Redesigning an antibody against a Micromonosporaceae carrier domain

The target was a carrier domain-containing protein from Micromonosporaceae: MSIEVSHVLQVVLDAWERTLGIEGIHRDDNFFELGGDSITAIRMVPLISDATGADLGPMAVFDYPTPQGMAEGVVSLLESE

The starting antibody Fv, with each chain numbered sequentially: VH: EVQLVESGGGLVQPGGSLRLSCAASGFISGHDTIHWVRQAPGKGLEWVASISGSGSSTSYADSVKGRFTISADTSKNTAYLQMNSLRAEDTAVYYCARFVFTGSGGSAQLNFYWGQGTLVTVSS VL: DIQMTQSPSSLSASVGDRVTITCRASQSVYEYLAWYQQKPGKAPKLLIYSADNLQSGVPSRFSGSRSGTDFTLTISSLQPEDFATYYCQQLYEEPLTFGQGTKVEIK

Predicted complex (target, then binder):
Amino acid sequence: MSIEVSHVLQVVLDAWERTLGIEGIHRDDNFFELGGDSITAIRMVPLISDATGADLGPMAVFDYPTPQGMAEGVVSLLESE
Amino acid sequence: EVQLVESGGGLVQPGGSLRLSCAASGFISGHDTIHWVRQAPGKGLEWVASISGSGSSTSYADSVKGRFTISADTSKNTAYLQMNSLRAEDTAVYYCARFVFTGSGGSAQLNFYWGQGTLVTVSS
Amino acid sequence: DIQMTQSPSSLSASVGDRVTITCRASQSVYEYLAWYQQKPGKAPKLLIYSADNLQSGVPSRFSGSRSGTDFTLTISSLQPEDFATYYCQQLYEEPLTFGQGTKVEIK
Repeated sequence: MSIEVSHVLQVVLDAWERTLGIEGIHRDDNFFELGGDSITAIRMVPLISDATGADLGPMAVFDYPTPQGMAEGVVSLLESE
Repeated sequence: EVQLVESGGGLVQPGGSLRLSCAASGFISGHDTIHWVRQAPGKGLEWVASISGSGSSTSYADSVKGRFTISADTSKNTAYLQMNSLRAEDTAVYYCARFVFTGSGGSAQLNFYWGQGTLVTVSS
Repeated sequence: DIQMTQSPSSLSASVGDRVTITCRASQSVYEYLAWYQQKPGKAPKLLIYSADNLQSGVPSRFSGSRSGTDFTLTISSLQPEDFATYYCQQLYEEPLTFGQGTKVEIK
């Protein structure tokens, strides 16, 4: 089954906006440049994992510092099994 | 290991003010968070406040909202806790702590690193 | 706010005993829970991070486990130097609340 990156991107954008308390996040925005920190990274990852079923770790924001990159990472994890 | 040194504690009357400092021995990333945790004599630990290393985001326990202000000076690697309208129940050892990703990239861990504490006594 | 209910408040045990301390979170904190040891006049010392990971330099007799919102610290064979108060802390959501503490005394 093919998983659409654009669908996952919306999930990721929603999680980032809820966690950072801001609206209008662009898919290429950097989590840390938006004011993200150690606390917000912890809170964000479970929101995405719960919504997608992907097993993200707390370090996901270092591996995928933009919403687009994170969405692609999530799709890759889900398709690998 | 980054060391944290608290200072500014002392004896103060109710209604008075104190400013605590938390000086780090090394660089504090803007992505770290700095916390104050207090412990009243013979009692447990109570989280008080936090600030992002950049100074842009703060949070407070309900018991201190409106009376305490946390701030940071990133150029000095120092956080501050301004305590106003002090009450007897604010008497405690105040610890600062750094909540930081240790390591970098995919193997980092989330750890709380503590200072040694500074005593604040609020008594008439 | 997430409440951490720690039990027991105190216990007495002999050197060599297995000691178990529990914390329950009022809602999910996932694995974001730490265990600390505190001796009088000292800052808390990290023992276990992320629920079940042993901090570097901490003796292997200490271990942590998680079952849902229930967390356990175990000392497999109590030593004289383990005389201390132990705290859990959730690190998921501010305020980053602590359990009430467990004082471990030697019988």

All structures and binding changes described here are computed predictions, and none has been checked by experiment.

The first design changed heavy-chain Phe101 to Arg, and computed binding went down. In the starting antibody, which served as the template, this CDR-H3 ring lay against the target's Ser38, Met59 and Phe62. With arginine, the complex could not be modeled reliably. A positive charge is probably a poor match for such a greasy patch.

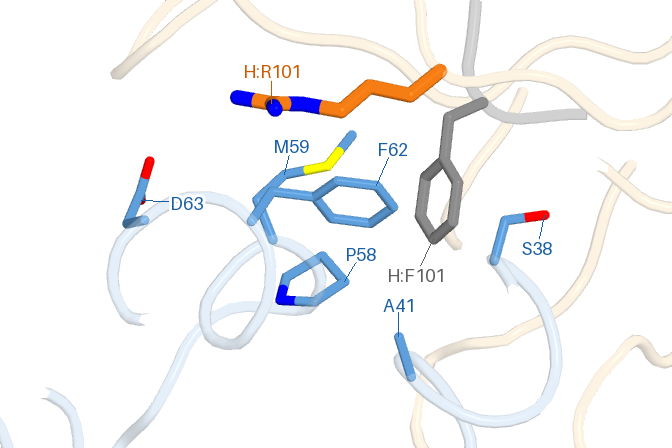
Heavy-chain Phe101 to Arg near target Ser38, Met59 and Phe62, with the old side chain in gray, the new one in orange and target residues in blue. Here and below, any dashes link polar atoms that lie close in one sampled model; the description keeps to bonds found in a majority of the models.

Next came heavy-chain His31 to Ser, Thr33 to Ser and Phe101 to Leu. Computed binding held about level, so the template stayed. In CDR-H1, Ser31 kept the backbone hydrogen bond to target Ser38, added another and touched both Phe32 and Phe62. Ser33 still met target Asp37 but lost Ile39. Leu101 retained the ring's partners and reached target Ile42, which heavy-chain Phe99 gave up. Gains and losses may have canceled.

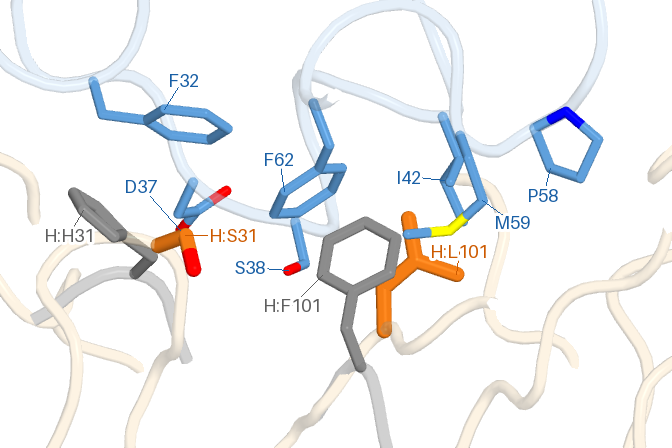
Heavy-chain Phe101 to Leu and His31 to Ser, with target Phe32, Ser38, Ile42, Met59 and Phe62.

Changing light-chain Glu94 to Tyr sent computed binding up. The CDR-L3 glutamate had rested on target Ile39, whereas tyrosine lay against both Ile39 and Asp37 and hydrogen-bonded to the aspartate. Heavy-chain Ser57 also gained a hydrogen bond to the backbone of target Gly35, while heavy-chain Thr33 lost Ile39. The benefit plausibly came from removing a negative charge near Asp37 and giving Ile39 a more hydrophobic neighbor. This design became the template.

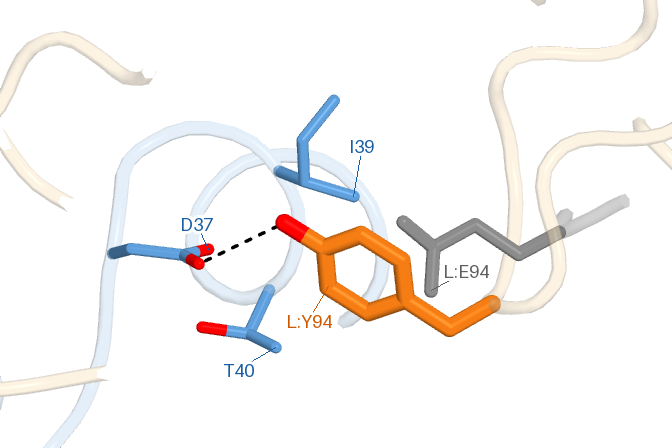
Light-chain Glu94 to Tyr beside target Asp37, Ile39 and Thr40.

With heavy-chain Ser52 to Glu, Ala108 to Val and Leu110 to Lys, computed binding went down sharply. In the template, Ser52 in CDR-H2 grazed target Asp37, while Ala108 and Leu110 in CDR-H3 sat on target Pro58 and Ile42, respectively. The new design had no dependable binding geometry. An acid beside an aspartate and a lysine against an isoleucine are both suspects, though neither was tested alone. The template was kept.

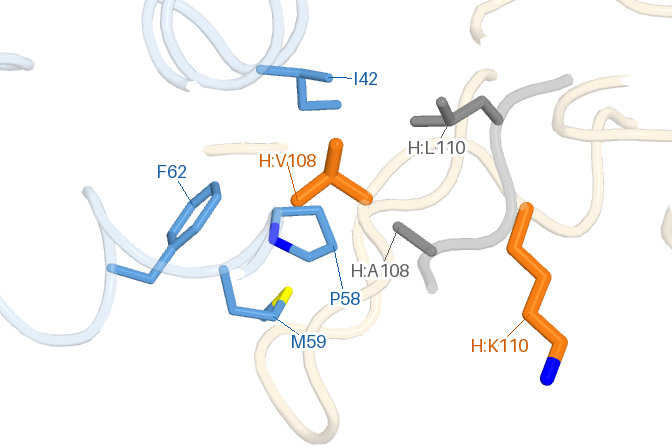
Heavy-chain Ala108 to Val and Leu110 to Lys, overlaid on the earlier design's pose, with target Ile42, Pro58, Met59 and Phe62.

Another design combined heavy-chain Phe101 to Ile with light-chain Tyr94 to Ser and Leu96 to Val. Computed binding went down, and the replacements were dropped. Ile101 still reached target Ile42, Met59 and Phe62, trading Pro58 for Ser38. Both shortened light-chain residues, however, now only brushed target Ile39, and position 94 lost its hold on Asp37. Leaving Ile39 poorly covered is a likely explanation, although the three effects cannot be separated.

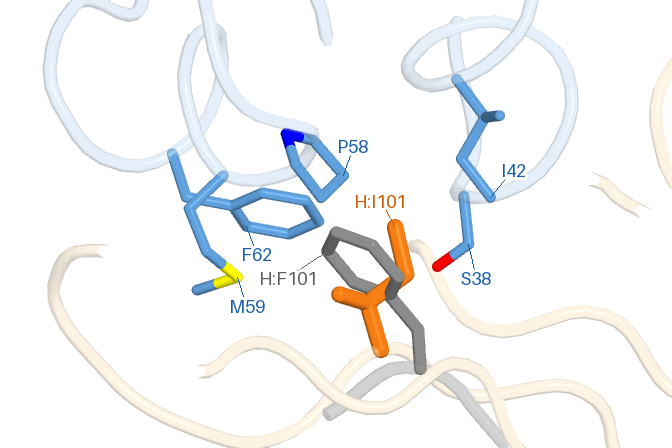
Heavy-chain Phe101 to Ile among target Ser38, Ile42, Pro58, Met59 and Phe62.

Heavy-chain Thr33 to Met and His35 to Ile, together with light-chain Tyr94 to Ile, lowered computed binding, so the template remained. Thr33 and Tyr94 had both contacted target Asp37, with Tyr94 also covering Ile39 and His35 lying at its edge. No trustworthy pose emerged afterward. Turning all three nonpolar may have left the aspartate without suitable neighbors, or simply spoiled the fit.

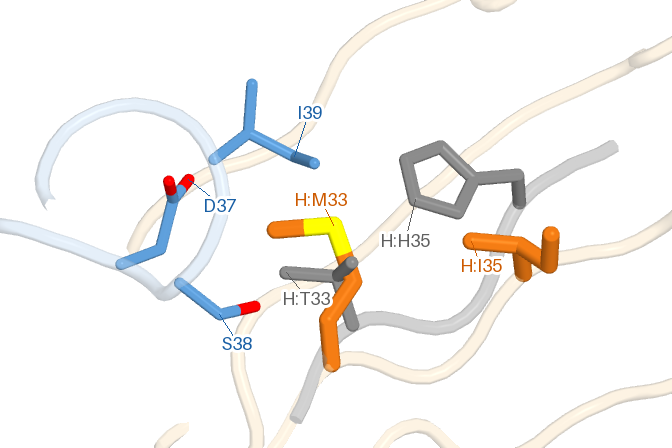
Heavy-chain Thr33 to Met and His35 to Ile near target Asp37, Ser38 and Ile39.

The following design carried heavy-chain His31 to Tyr and Leu110 to Met, plus light-chain Tyr32 to Met. Computed binding went down, and it was set aside. Tyr31 still lay against target Phe32 and Phe62, but the backbone hydrogen bonds to Ser38 disappeared, perhaps because the larger ring displaced the loop. Light-chain Met32 in CDR-L1 stayed on target Ile42, while heavy-chain Met110 and Phe99 lost it. A new bond from the heavy-chain Gly105 backbone to target Asp63 apparently did not compensate.

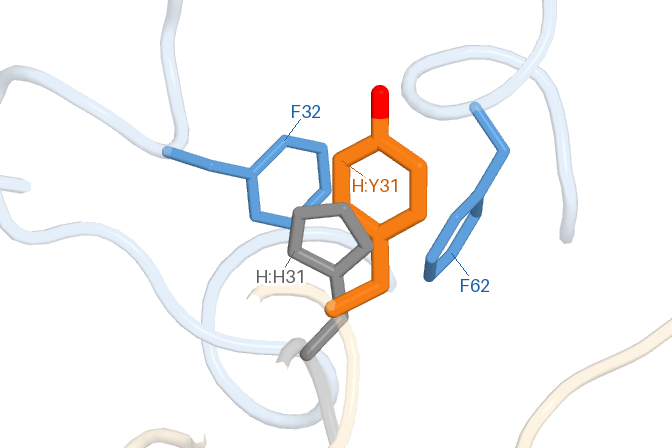
Heavy-chain His31 to Tyr beside target Phe32 and Phe62.

Heavy-chain Gly30 to Ser left computed binding essentially unchanged. Neither residue made lasting contact with the target from this CDR-H1 position, so the added hydroxyl seemed to have little to offer. The template kept its glycine.

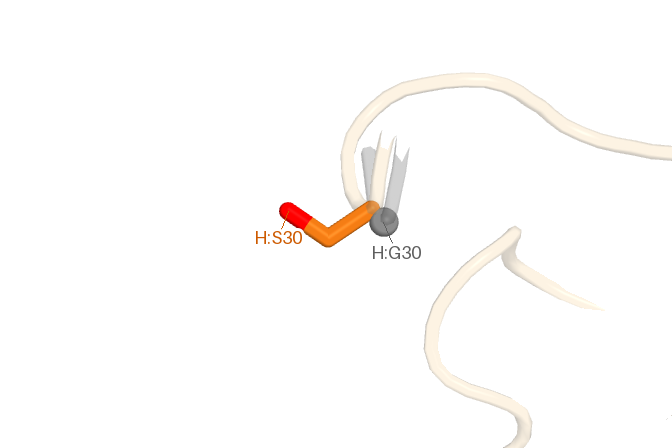
Heavy-chain Gly30 to Ser, with no target residue close enough to draw.

When heavy-chain His31 to Gly, Phe99 to Leu and Phe101 to Leu were made together, computed binding went up. Gly31 gave up contact with target Phe32 and Phe62 but preserved the hydrogen bonds to Ser38, which need no side chain on the antibody's part. In CDR-H3, Leu99 kept target Ile39 while releasing Ser38 and Ile42. Leu101 touched both of those, along with Met59 and Phe62, but left Pro58. Smaller residues may have let the loops settle more comfortably, though no single replacement can take the credit. All three entered the template.

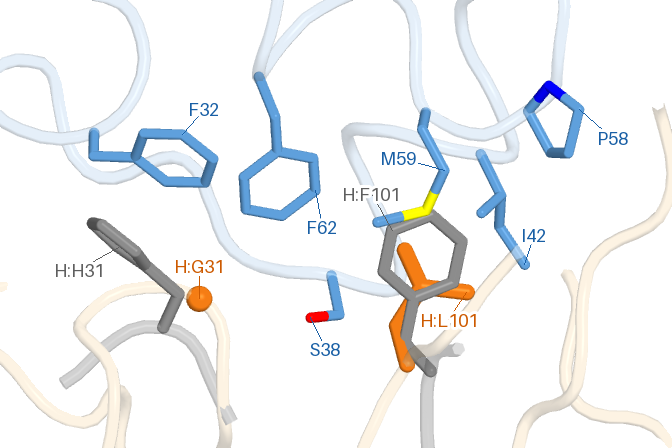
Heavy-chain Phe101 to Leu and His31 to Gly, with target Phe32, Ser38, Ile42, Met59 and Phe62.

Heavy-chain Gly30 to Ser was tried on this new template, and computed binding hardly moved. Glycine had been just within reach of target Phe32, and serine formed no persistent contact. With so little at stake either way, the replacement was not adopted.

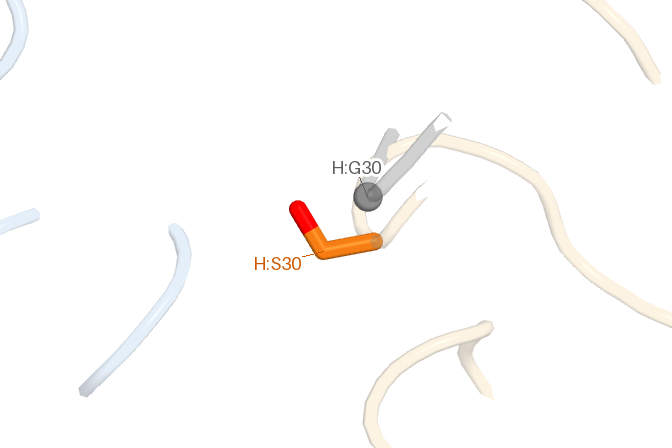
Heavy-chain Gly30 to Ser, without any target residue near enough to show.

For heavy-chain Ser56 to Arg, computed binding stayed about the same. The CDR-H2 serine had skimmed target Phe32 and Gly35. Arginine lay along target Glu33 and hydrogen-bonded to its backbone, without forming a salt bridge. Contacts at the rim may repay little more than the cost of ordering a long side chain and displacing water. The template was unchanged.

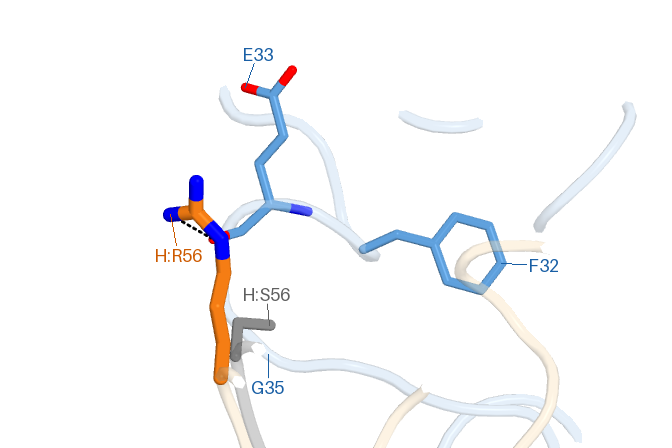
Heavy-chain Ser56 to Arg near target Phe32, Glu33 and Gly35.

Replacing light-chain Leu91 with Phe brought computed binding down. From CDR-L3, the ring pressed on target Ile39 and Ile42, which leucine had only grazed. Heavy-chain Thr33 gained a hydrogen bond to the target's Ser38 backbone and heavy-chain Ala108 reached Met59, while heavy-chain Leu101 lost Ser38. These mostly favorable-looking contacts do not explain the decline, though crowding is possible. Leucine stayed.

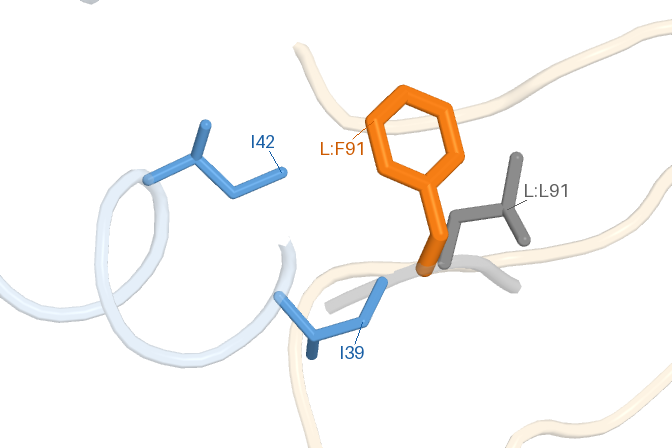
Light-chain Leu91 to Phe beside target Ile39 and Ile42.

Light-chain Tyr94 to Leu made no clear difference to computed binding. Leucine still covered target Ile39, but the contact with Asp37 vanished, as did the bond from heavy-chain Ser57 to target Gly35. Nearby packing shuffled, with light-chain Tyr92 picking up target Ile42 as heavy-chain Leu101 moved from it to Pro58. Tyrosine's hydrogen bond therefore looked dispensable, and its earlier advantage over glutamate probably owed more to being uncharged and covering Ile39. The template retained tyrosine.

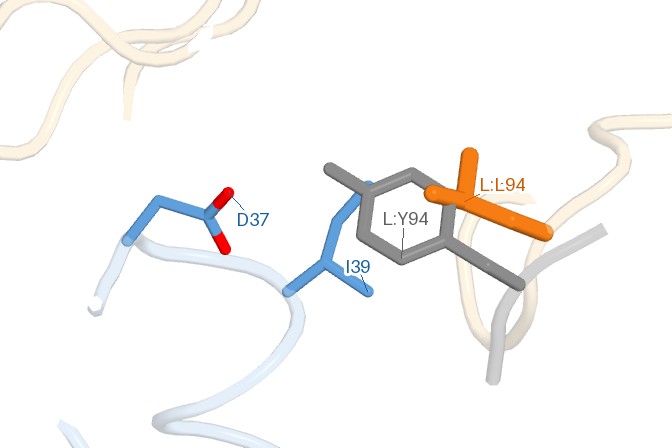
Light-chain Tyr94 to Leu beside target Asp37 and Ile39.

With heavy-chain Val100 to Ala, computed binding went up. The CDR-H3 valine had no regular target partner, and alanine came only marginally close to target Ser38, so direct contacts do not account for the gain. Removing a branched side chain between heavy-chain Leu99 and Leu101 might have eased the loop's shape. Ala100 was carried forward.

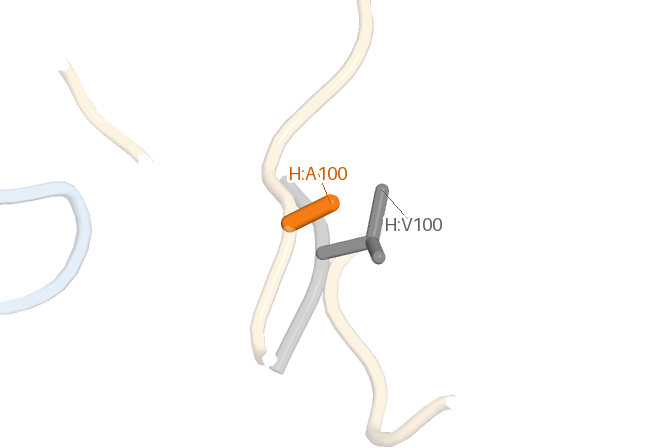
Heavy-chain Val100 to Ala, with no target residue within drawing distance.

Heavy-chain Gly103 to Arg was then combined with light-chain Tyr92 to Glu and Leu96 to Glu. Computed binding went down steeply. In the template, Gly103 in CDR-H3 sat just next to target Met59, while Tyr92 and Leu96 in CDR-L3 rested on target Arg43 and Ile39, respectively. The new complex could not be placed with confidence. Glu92 might have paired with Arg43, but the other two charges faced hydrophobic residues, a plausible source of trouble. None was kept.

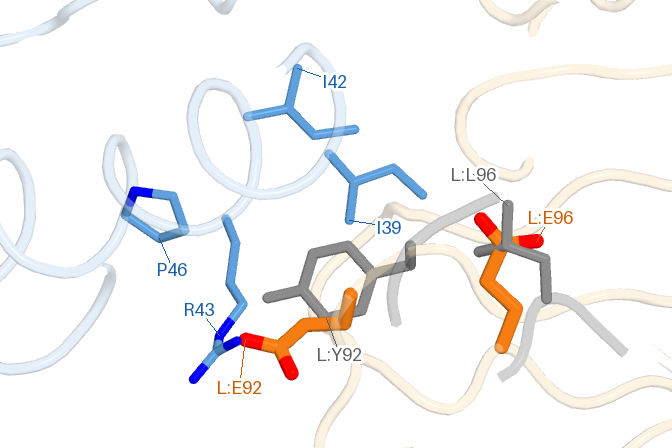
Light-chain Tyr92 to Glu and Leu96 to Glu, with target Ile39, Ile42, Arg43 and Pro46.

Heavy-chain Gly30 to Ser and Ser56 to Arg returned alongside light-chain Tyr30 to Ser, and computed binding went up. Heavy-chain Ser30 now rested on target Phe32, and Arg56 reached Glu33. Heavy-chain Ser54 gained a hydrogen bond to the Phe32 backbone and Leu101 added target Pro58, while light-chain Leu96 lost Ile39. In CDR-L1, light-chain Ser30 surrendered tyrosine's faint contact with target Pro46. Both heavy-chain replacements had been neutral alone on an earlier template, so the gain could reflect the light-chain change, the combination or the altered background. This design became the template.

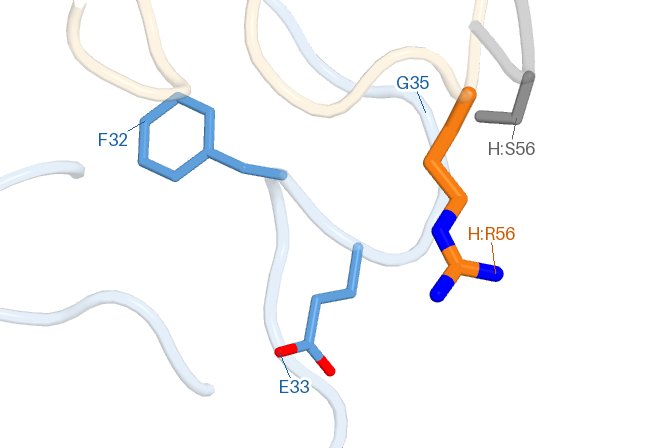
Heavy-chain Ser56 to Arg with target Phe32, Glu33 and Gly35.

After heavy-chain Ser107 to Thr, computed binding remained much as before. Neither side chain engaged the target consistently from this part of CDR-H3, which likely left the extra methyl group with nothing to do. Serine was retained.

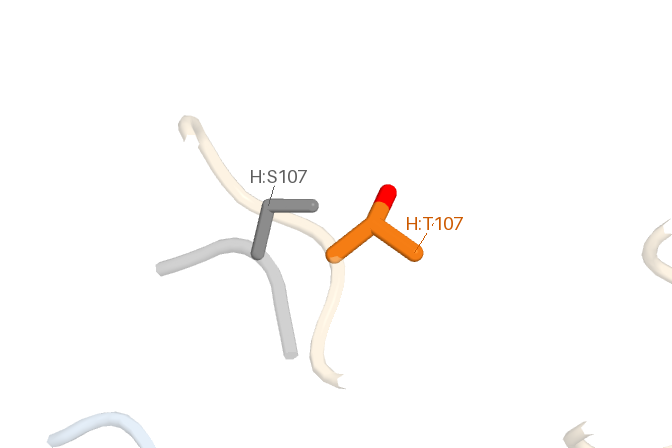
Heavy-chain Ser107 to Thr, with no target residue close enough to appear.

The best design overall was that template, with a confidently modeled interface and computed binding far above the start. It carried heavy-chain Ser30, Gly31, Arg56, Leu99, Ala100 and Leu101, and light-chain Ser30 and Tyr94.

Its sequence was: VH: EVQLVESGGGLVQPGGSLRLSCAASGFISSGDTIHWVRQAPGKGLEWVASISGSGRSTSYADSVKGRFTISADTSKNTAYLQMNSLRAEDTAVYYCARLALTGSGGSAQLNFYWGQGTLVTVSS VL: DIQMTQSPSSLSASVGDRVTITCRASQSVSEYLAWYQQKPGKAPKLLIYSADNLQSGVPSRFSGSRSGTDFTLTISSLQPEDFATYYCQQLYEYPLTFGQGTKVEIK

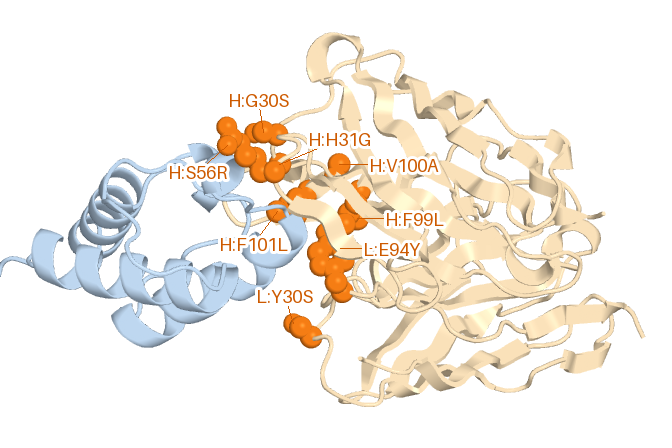
The whole final complex, with the target in pale blue, the antibody in pale orange and side chains that differ from the start as orange spheres.

For this target, the predictions favor moderate-sized hydrophobic side chains over the surface formed by Ile39, Ile42, Pro58, Met59 and Phe62. Heavy-chain Leu101 spanned most of it, with heavy-chain Leu99 on Ile39, heavy-chain Ala108 on Pro58 and light-chain Tyr32 on Ile42. Light-chain position 94 did best with an uncharged residue large enough to cover Ile39, either tyrosine or leucine. Small residues suited heavy-chain position 100 and also position 31, whose backbone held target Ser38. Around this core, heavy-chain Thr33 met target Asp37, heavy-chain Ser30, Ser54, Arg56 and Ser57 lined the stretch from Phe32 to Gly35, and light-chain Tyr92 and Glu93 met Arg43, the glutamate through a salt bridge.

The predictions argue against arginine at heavy-chain 101, glutamate at light-chain 94 and phenylalanine at light-chain 91. Designs with several replacements also suggest avoiding other charges against the hydrophobic surface, losing the backbone bonds to target Ser38 or leaving Ile39 uncovered. Added contacts did not reliably raise computed binding, and several of the gains came with smaller side chains.